The target is an ABC transporter ATP-binding protein from Bacteroidota.

Target sequence: MLTIATEKIGKKYRREWIFRHVDLTLNAGTSYTFVGPNGSGKSTLLQLLAGNLPHTEGNLTYSQDATLIDPDSWFRQVSIAAPYLELVEELTLDELLTFHQTFKPFRNNLTTEAVADRLLLTHARHKEIKYFSSGMKQRVKLGLAFFSNAPVVILDEPTANLDRQGAAWYHEQVRQLGPDQLLLIGSNQPEEYDFCPNVLDVMQWK

Starting binder sequence: ERRSYTYELPTQRKSRDYRITVEIEEDDDGLTVRLRETGRRGPDYSASFRLPVSREKIRRLREKAKPYLENLLGGELE

Predicted structure:
């Protein structure tokens, strides 16, 4: 079982603590949602848990079945979709999927064609992403997170720019997550996490 | 004209000499991206692929590929 554990974790920018004394045990097989107002530190905490951002104090450990995972290679266990992580929109969808899989293979040996089909974007495979609607771009971001072969899936504001059909697609992908996967969500919109049993308010650590 | 760019991902800890190097070579017909990972517990890892794109597209990709790779690799490329 994959676990992310924090002990007294804090993150400081300049002279301001974004959060402090964060104690967490996040286990695969379920989902956790971090809520709080914009600017409360949700994205910062998610980036820290992803290994993309160093903590200022405390201890952060990753383990699989009580065996520590080397933090230098943690990125291989994580996929992330977030508003501030932009696609390379000058590529076609097929080119982007080909580029992505070199660094993060798709789960179950999915081909780029199969991924495009799961995105409901087979018709747009050869179209440059810069011409996609905002909803299509959001589905691509989410698909890269869901379909990458990484047990930890991190989603920051996952239904931004999605209509009702896109939100339904998102919920279906969440439903298909397996028992060995860990889902972490940053959200202010209850509809994005209405399935989630673990809801944590980041303000408790301010 | 061929150009090559090399980026290194600095380790977040000093307990090991872990390094990820990304080399991007461009020519008139596309990009070749090479990844090398050293200092892991197993053998060194390397992978490469060729992405055939137009020369105009290559110039725009250089500006956007770095942050995209930083997200994928979990760190800041140097």
């Amino acid at each position: 079982m994959l676990t992310i554990a924090t002990e007294k974790i804090g993150k400081k920018y300049r002279r301001e603590w974004i959060f402090r004394h964060v104690d967490l045990t996040l286990n695969a097989g379920t989902s956790y949602t971090f809520v709080g107002p914009n600017g409360s530190g949700k994205s910062t905490l998610l980036q820290l848990l992803a290994g993309n951002l160093p903590h200022t104090e405390g201890n952060l450990t990753y383990s699989q079945d009580a065996t520590l995972i080397d933090p230098d290679s943690w990125f291989r266990q994580v996929s992330i979709a977030a508003p501030y992580l932009e696609l390379v929109e000058e590529l076609t969808l097929d080119e982007l999927l080909t580029f992505h899989q070199t660094f993060k293979p798709f789960r179950n040996n999915l081909t780029t064609e199969a991924v495009a089909d799961r995105l409901l974007l087979t018709h747009a495979r050869h179209k440059e992403i810069k011409y996609f609607s905002s909803g299509m771009k959001q589905r691509v971001k989410l698909g890269l997170a869901f379909f990458s072969n990484a047990p930890v899936v991190i989603l920051d504001e996952p239904t931004a720019n999605l209509d009702r059909q896109g939100a339904a697609w998102y919920h279906e992908q969440v439903r298909q997550l397996g028992p060995d996967q860990l889902l972490l969500i940053g959200s202010n919109q209850p509809e994005e996490y209405d399935f989630c049993p673990n809801v944590l308010d980041v303000m408790q650590w301010k | 004209e061929r150009r090559s760019y090399t980026y290194e991902l600095p380790t977040q800890r000093k307990s090991r000499d872990y390094r990820i190097t990304v080399e991007i070579e461009e020519d008139d017909d596309g990009l070749t991206v090479r990844l090398r990972e050293t200092g892991r517990r197993g053998p060194d890892y390397s992978a490469s692929f060729r992405l055939p794109v137009s020369r105009e597209k290559i110039r725009r990709l250089r500006e956007k590929a770095k942050p995209y790779l930083e997200n994928l690799l979990g760190g800041e490329l140097e």

Every structure described here is computed, and every verdict on binding is a prediction rather than a measurement.

What happens when the starting binder takes the substitutions Y18V and G74Q?

Prediction: The variant underperforms in silico. Both positions lie in binder loops, where one substitution trades an aromatic ring for a small branched side chain and the other replaces a flexible glycine. The model cannot reliably place either design on the target, so contacts offer no explanation. The starting sequence remains the incumbent, the best design so far.

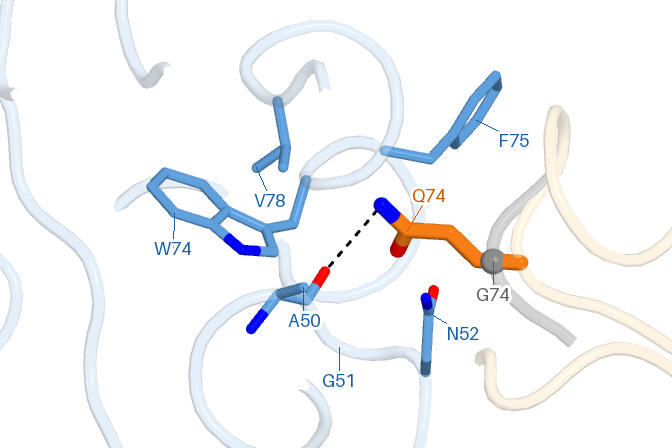
Binder substitution G74Q near target residues N52, W74 and F75, with the old side chain in gray, the new one in orange and the target's residues in blue. The close-ups each come from a single predicted structure, whose polar contacts are dashed; only those that persist from model to model count as bonds in the text.

How does the binder respond to S4N together with L51V?

Prediction: Computed binding goes up, and both substitutions enter the new incumbent. The binder now takes a defined position on the target. V51, in its fourth strand, rests against target L91, a natural pairing of two aliphatic side chains. N4, in the first strand, has no lasting contact with the target. The valine is the more obvious candidate for the gain, but neither substitution is tested alone.

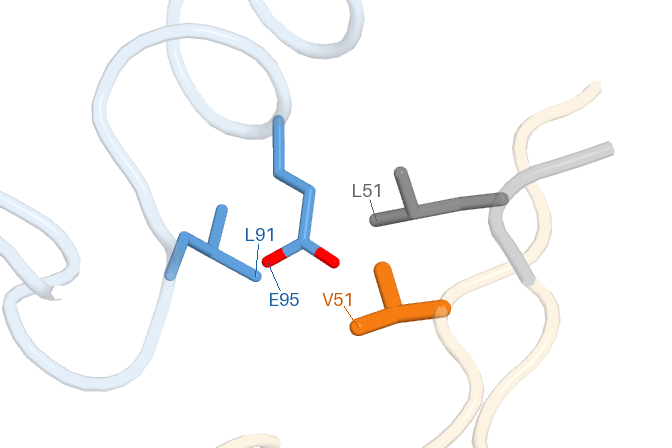
Binder substitution L51V beside target residues L91 and E95.

What does I20L do in the binder's second strand?

Prediction: The variant is less likely to bind, by the model, and is set aside. Binder I20 lies against the ring of target F75, whereas the leucine variant has no dependable placement. The two side chains are equal in size and similarly hydrophobic, so shape may be what matters. Isoleucine branches at its beta carbon, which generally suits a strand and may present a better surface to F75.

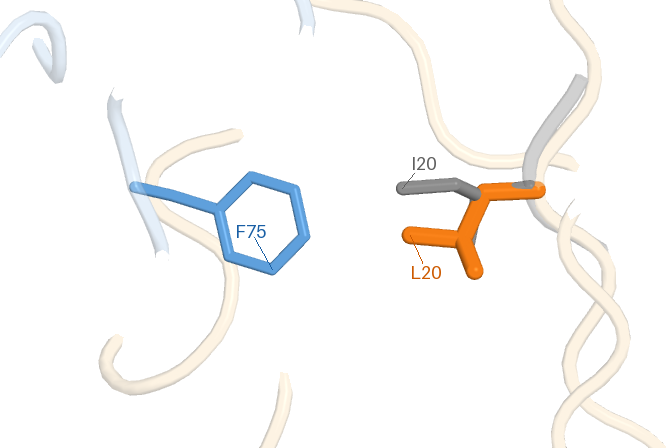
Binder substitution I20L next to target F75.

What follows from combining Y45F with L73G?

Prediction: A large predicted loss follows, and the incumbent stays. Binder Y45, in the fourth strand, forms a hydrogen bond to the backbone of target T102, and L73, in the helix, covers part of target F75. Phenylalanine lacks the tyrosine's hydroxyl, while glycine removes the leucine side chain and tends to loosen a helix. The variant no longer docks convincingly, and either substitution could be responsible.

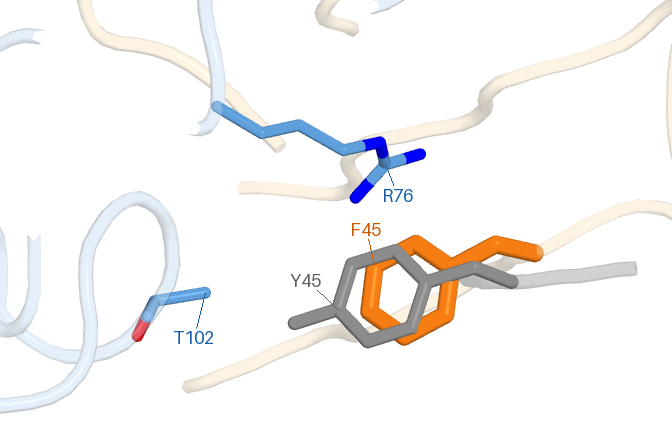
Binder substitution Y45F with target residues R76 and T102.

How do K14N, Y18V and L35Y fare as a set?

Prediction: Computed binding falls steeply, so none is kept. In the incumbent, binder loop residue K14 grazes target D72 and Y18 leans against it, while L35 in the third strand meets target F103. The variant has no settled position on the target. Smaller side chains may cover D72 less well, or a bulky tyrosine may crowd F103, but these possibilities cannot be separated here.

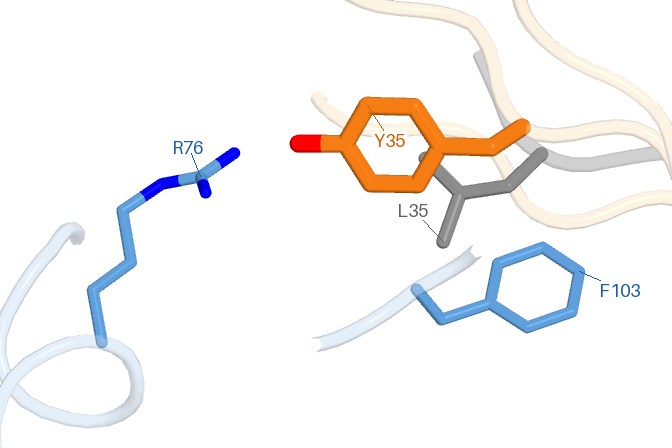
Binder substitution L35Y near target R76 and F103, with the variant superimposed on the earlier design's pose.

What is the effect of Y18W, E37D and K57R?

Prediction: This variant underperforms badly in silico and is dropped. Before the change, binder Y18 contacts target D72, E37 in the third strand forms a salt bridge with target R76, and K57 in the helix pairs with target E128 while sitting near the like charge of target K130. Afterward, the model finds no trustworthy arrangement. Each substitution preserves chemical class but alters size or reach. The shorter aspartate might struggle to reach R76, for example, though no single culprit is established.

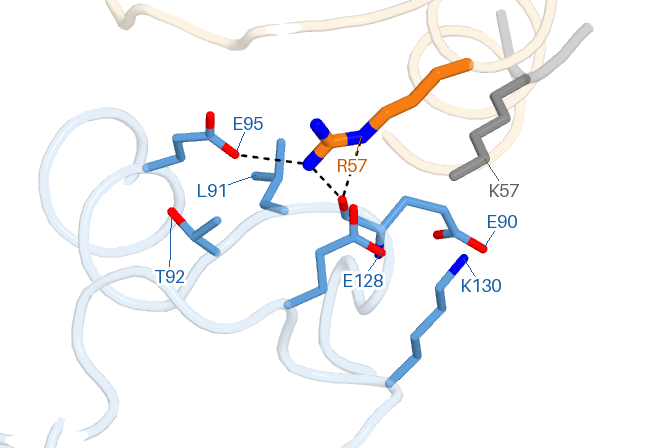
Binder substitution K57R among target residues E90, E95, E128 and K130.

What comes of R13I on its own?

Prediction: The model rates the variant much less likely to bind, and R13 is retained. This binder loop residue lies along target D72, and with isoleucine in its place the docking becomes uncertain. A long, flexible, positively charged side chain plausibly suits that acidic neighbor better than a short hydrophobic one, although the modelled contact is one of packing rather than a salt bridge.

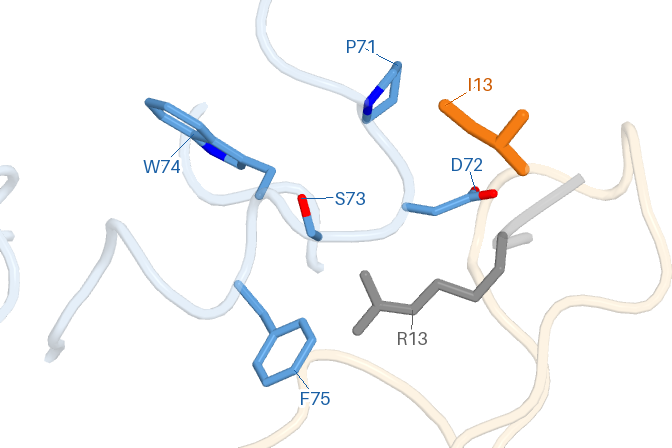
Binder substitution R13I beside target residues P71, D72 and S73.

Where do S15T, S54P and L73F take the design?

Prediction: They give a predicted loss, leaving the incumbent in place. Binder loop positions 15 and 54 start with no regular target contact; T15 now brushes target D72, and P54 still has none. F73 keeps the leucine's contact with target F75 and also reaches target F103.

The binder shifts as well. Its L72 gains contact with target F103, but its A47 and F49 lose theirs. Binder R60 comes against target E90 and near the like charge of target K130, while binder R40 leaves the like charge of target R76. Pulling the fourth strand off F103 may cost more than the new contacts return, though the shift cannot be assigned to one substitution.

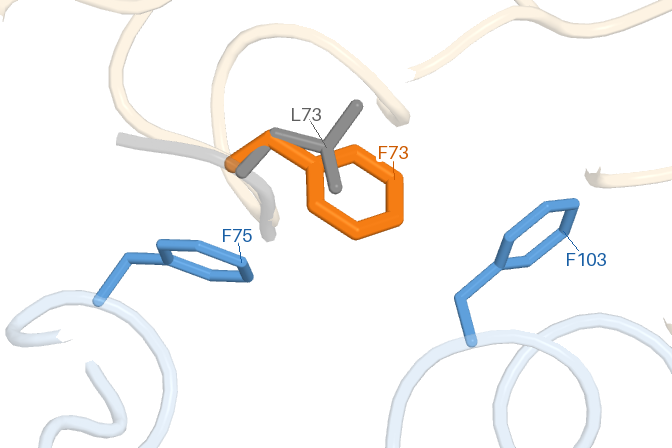
Binder substitution L73F with target residues F75 and F103.

What does the single substitution K14G bring?

Prediction: Computed binding drops sharply, and the lysine stays. Binder K14 only skims target D72, yet the glycine variant cannot be placed with any assurance. So light a contact hardly explains the result. Glycine may make the loop that carries binder R13 and Y18 too flexible, or the positive charge may be useful near D72.

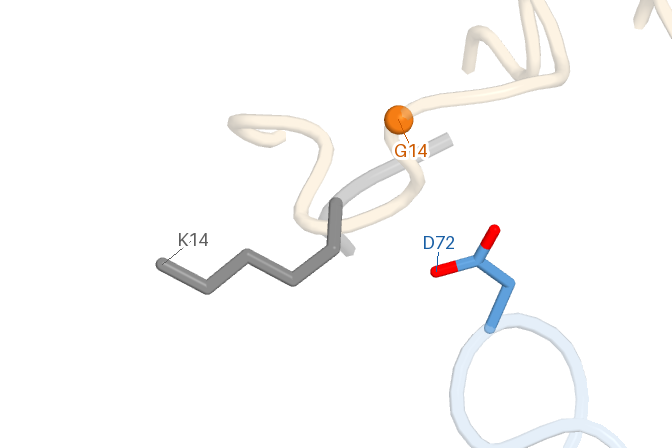
Binder substitution K14G near target D72, with the variant overlaid on the earlier design's pose.

How does L35M play out in the binder's third strand?

Prediction: The variant outperforms the incumbent by a wide margin in silico and replaces it. Methionine touches target F103, as leucine did. The new contacts appear elsewhere: binder Q12 and R13 form backbone hydrogen bonds to target D72, and binder V51 reaches target E95.

This substitution is isolated, so the gain is its own. A reasonable inference is that the unbranched, flexible methionine adapts to F103 and lets the surrounding interface settle. That would also fit the poor showing of the set containing the larger, rigid L35Y.

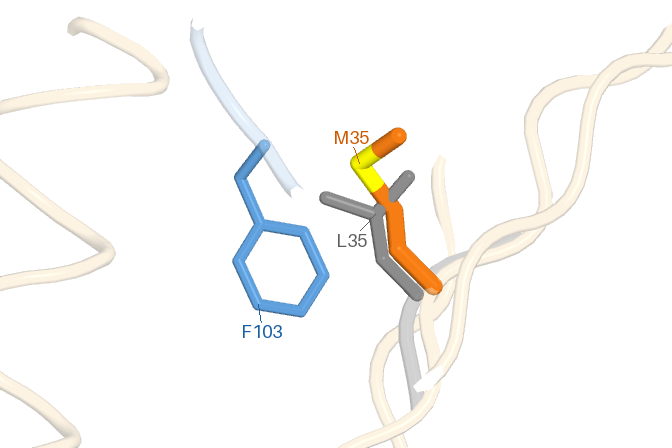
Binder substitution L35M beside target F103.

What results from pairing Y45F with K64R?

Prediction: The pair brings a heavy predicted loss and is not adopted. In this incumbent, binder Y45 lightly touches target R76 and T102, and F45 keeps only the touch on R76. In the helix, binder K64 lies against target V88 and forms a salt bridge with target E90. R64 keeps both and adds a bridge to target E86, while binder V51 loses target E95. The extra charge pairing is evidently not enough, and suspicion falls on the missing hydroxyl, though this variant does not isolate it.

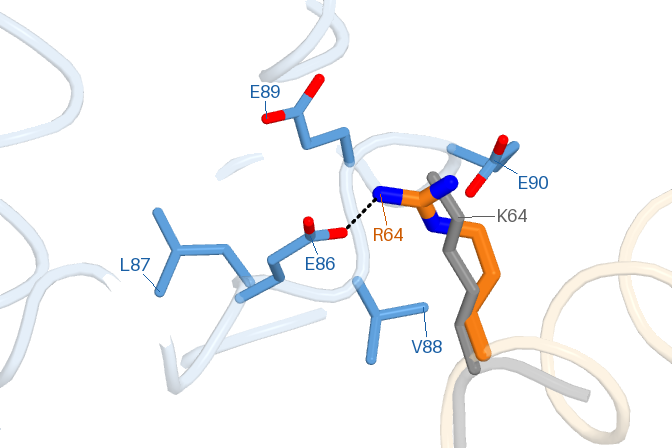
Binder substitution K64R near target residues E86, V88 and E90.

What about S48E, V53R and K64R together?

Prediction: This variant is more likely to bind, by the model, and all three substitutions pass into the new incumbent. Binder V53, in a loop, had no consistent partner. R53 forms a hydrogen bond to the backbone of target E90 and a salt bridge with target E95, making good use of arginine's reach and charge on an acidic patch. Binder R64 keeps the bridge to target E90 and now lies against that residue instead of V88. Binder E48, like the serine before it, just grazes target T102.

Elsewhere, binder R40 moves away from the like charge of target R76, and binder K57 leaves both target E128 and K130. R53 looks the likeliest contributor, but the credit belongs to the set.

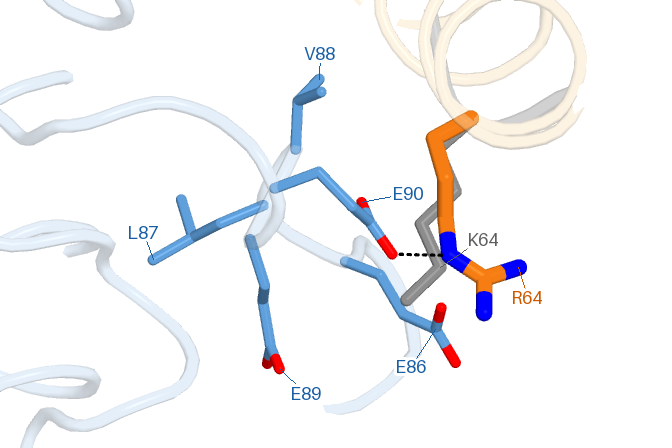
Binder substitution K64R alongside target residues E86, V88 and E90.

What does Y45F do by itself?

Prediction: Computed binding goes down markedly, so the tyrosine is kept. In the present incumbent, binder Y45 hydrogen-bonds to the backbone of target T102. F45 loses that bond and merely brushes target R76, and the return of the salt bridge between binder K57 and target E128 does not compensate. The two side chains differ only by a hydroxyl, so that group appears important at this edge of the interface, consistent with both earlier variants containing Y45F.

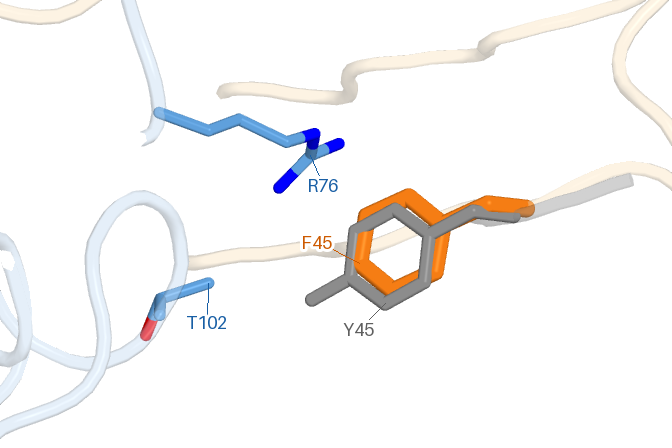
Binder substitution Y45F near target residues R76 and T102.

And what does K57R do alone?

Prediction: It underperforms severely in silico and is not carried forward. Binder K57 has no persistent target contact in the incumbent. R57 lies against target E90, hydrogen-bonds to its backbone and forms a salt bridge with target E95. However, binder R53 loses that same hydrogen bond and salt bridge, and binder V51 loses its contact with E95. The arginines seem to compete for one site, with R57 displacing an arrangement that serves the binder better. This cannot explain the earlier set containing K57R, which lacked R53 and carried other changes.

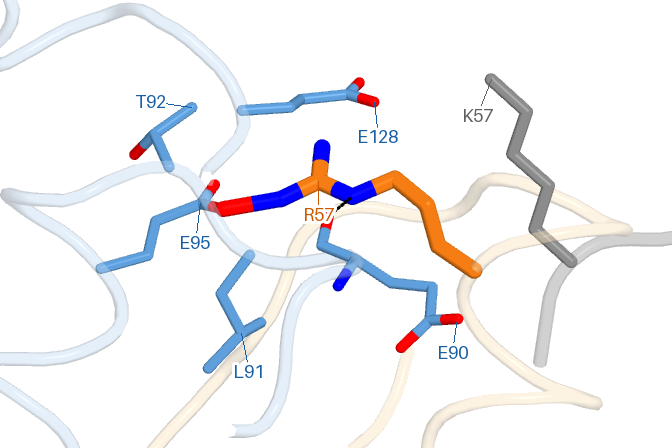
Binder substitution K57R with target residues E90, T92 and E95.

How does the design fare with E48L and R53M?

Prediction: The variant is far less likely to bind, by the model, and the incumbent stands. Binder position 48 makes only glancing contact with target T102 as either residue. M53 faintly touches target E90 and L91, without the arginine's hydrogen bond or salt bridge. Binder R60 also loses its bridge to target E90, and binder R40 again approaches the like charge of target R76, although binder K57 regains target E128. Losing the charged group at position 53 is the likeliest cause, but E48L may contribute.

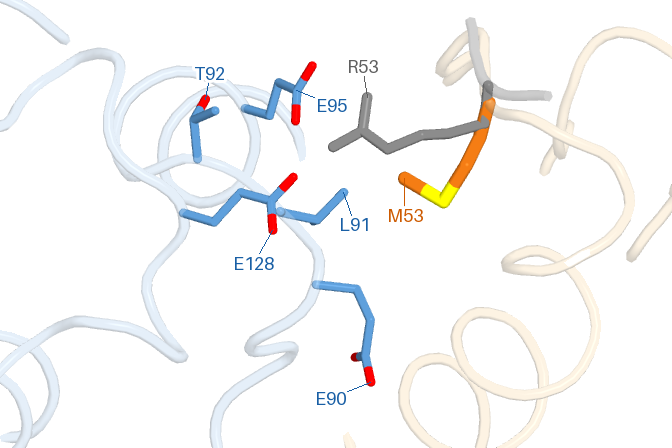
Binder substitution R53M near target residues E90, L91 and E95.

What is the outcome of E8L, Y45F and K57R in combination?

Prediction: The predicted loss is large, and the variant is discarded. Binder E8, in the first strand, and K57 have no stable target contacts beforehand, while Y45 bonds to the backbone of target T102. With all three changed, the model cannot settle on a complex. Y45F and K57R each lower computed binding substantially on their own, so the result reveals little about E8L.

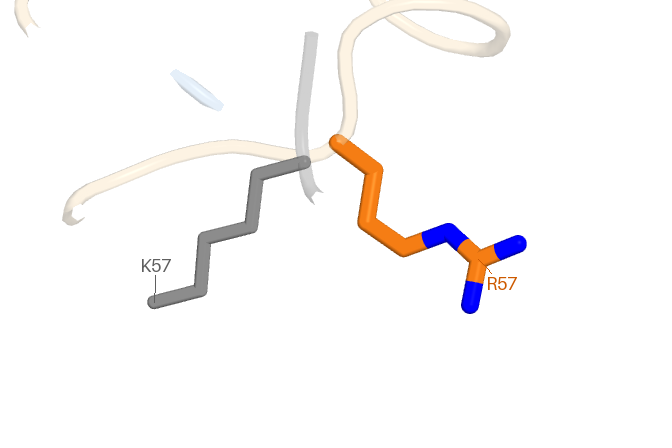
Binder substitution K57R, with no target residue close enough to be drawn.

The best design overall carries S4N, L35M, S48E, L51V, V53R and K64R. It far outperforms the starting binder in silico, and its interface is predicted with confidence.

Final binder sequence: ERRNYTYELPTQRKSRDYRITVEIEEDDDGLTVRMRETGRRGPDYSAEFRVPRSREKIRRLRERAKPYLENLLGGELE

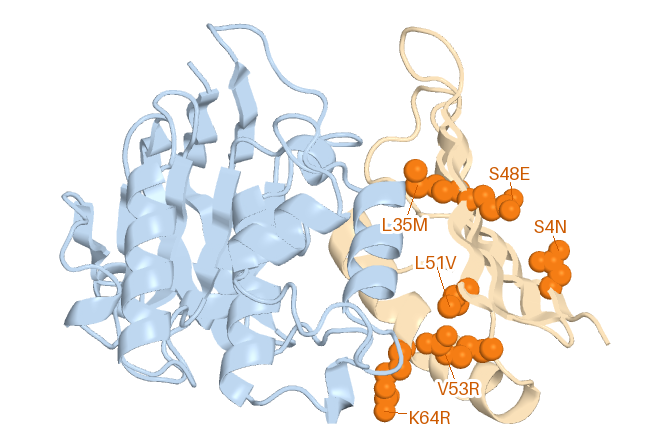
The whole final complex, with the target in pale blue, the binder in pale orange and the side chains that differ from the start as orange spheres.

The predictions favor a well-fitted hydrophobic surface over target F75, F99 and F103. Binder V33, M35, A47, F49, A65 and L69 cover the F99 and F103 region, with flexible methionine preferred to leucine at position 35. I20 and L73 meet target F75, and isoleucine is preferred at position 20. Binder V51 and L61 cover target L91, while Y68 lies across target L87, V88, L96 and F99 and hydrogen-bonds to target H100. These last contacts, like several in the hydrophobic center, are modelled but not probed by substitution.

Around that center, the predictions favor complementary polar groups: arginines at binder positions 53, 60 and 64 facing target E90 and E95, E37 opposite target R76, and the Y45 hydroxyl toward the backbone of target T102. They also favor keeping R13, K14 and Y18 in the binder loop beside target D72.

The clearest things to avoid, by the model, are removing the Y45 hydroxyl, putting isoleucine at position 13 or glycine at 14, and adding an arginine at 57 that competes with R53. Variants with aromatics at 35 or 73, glycine at 73, aspartate at 37 or methionine at 53 also show predicted losses, though only in combination with other substitutions.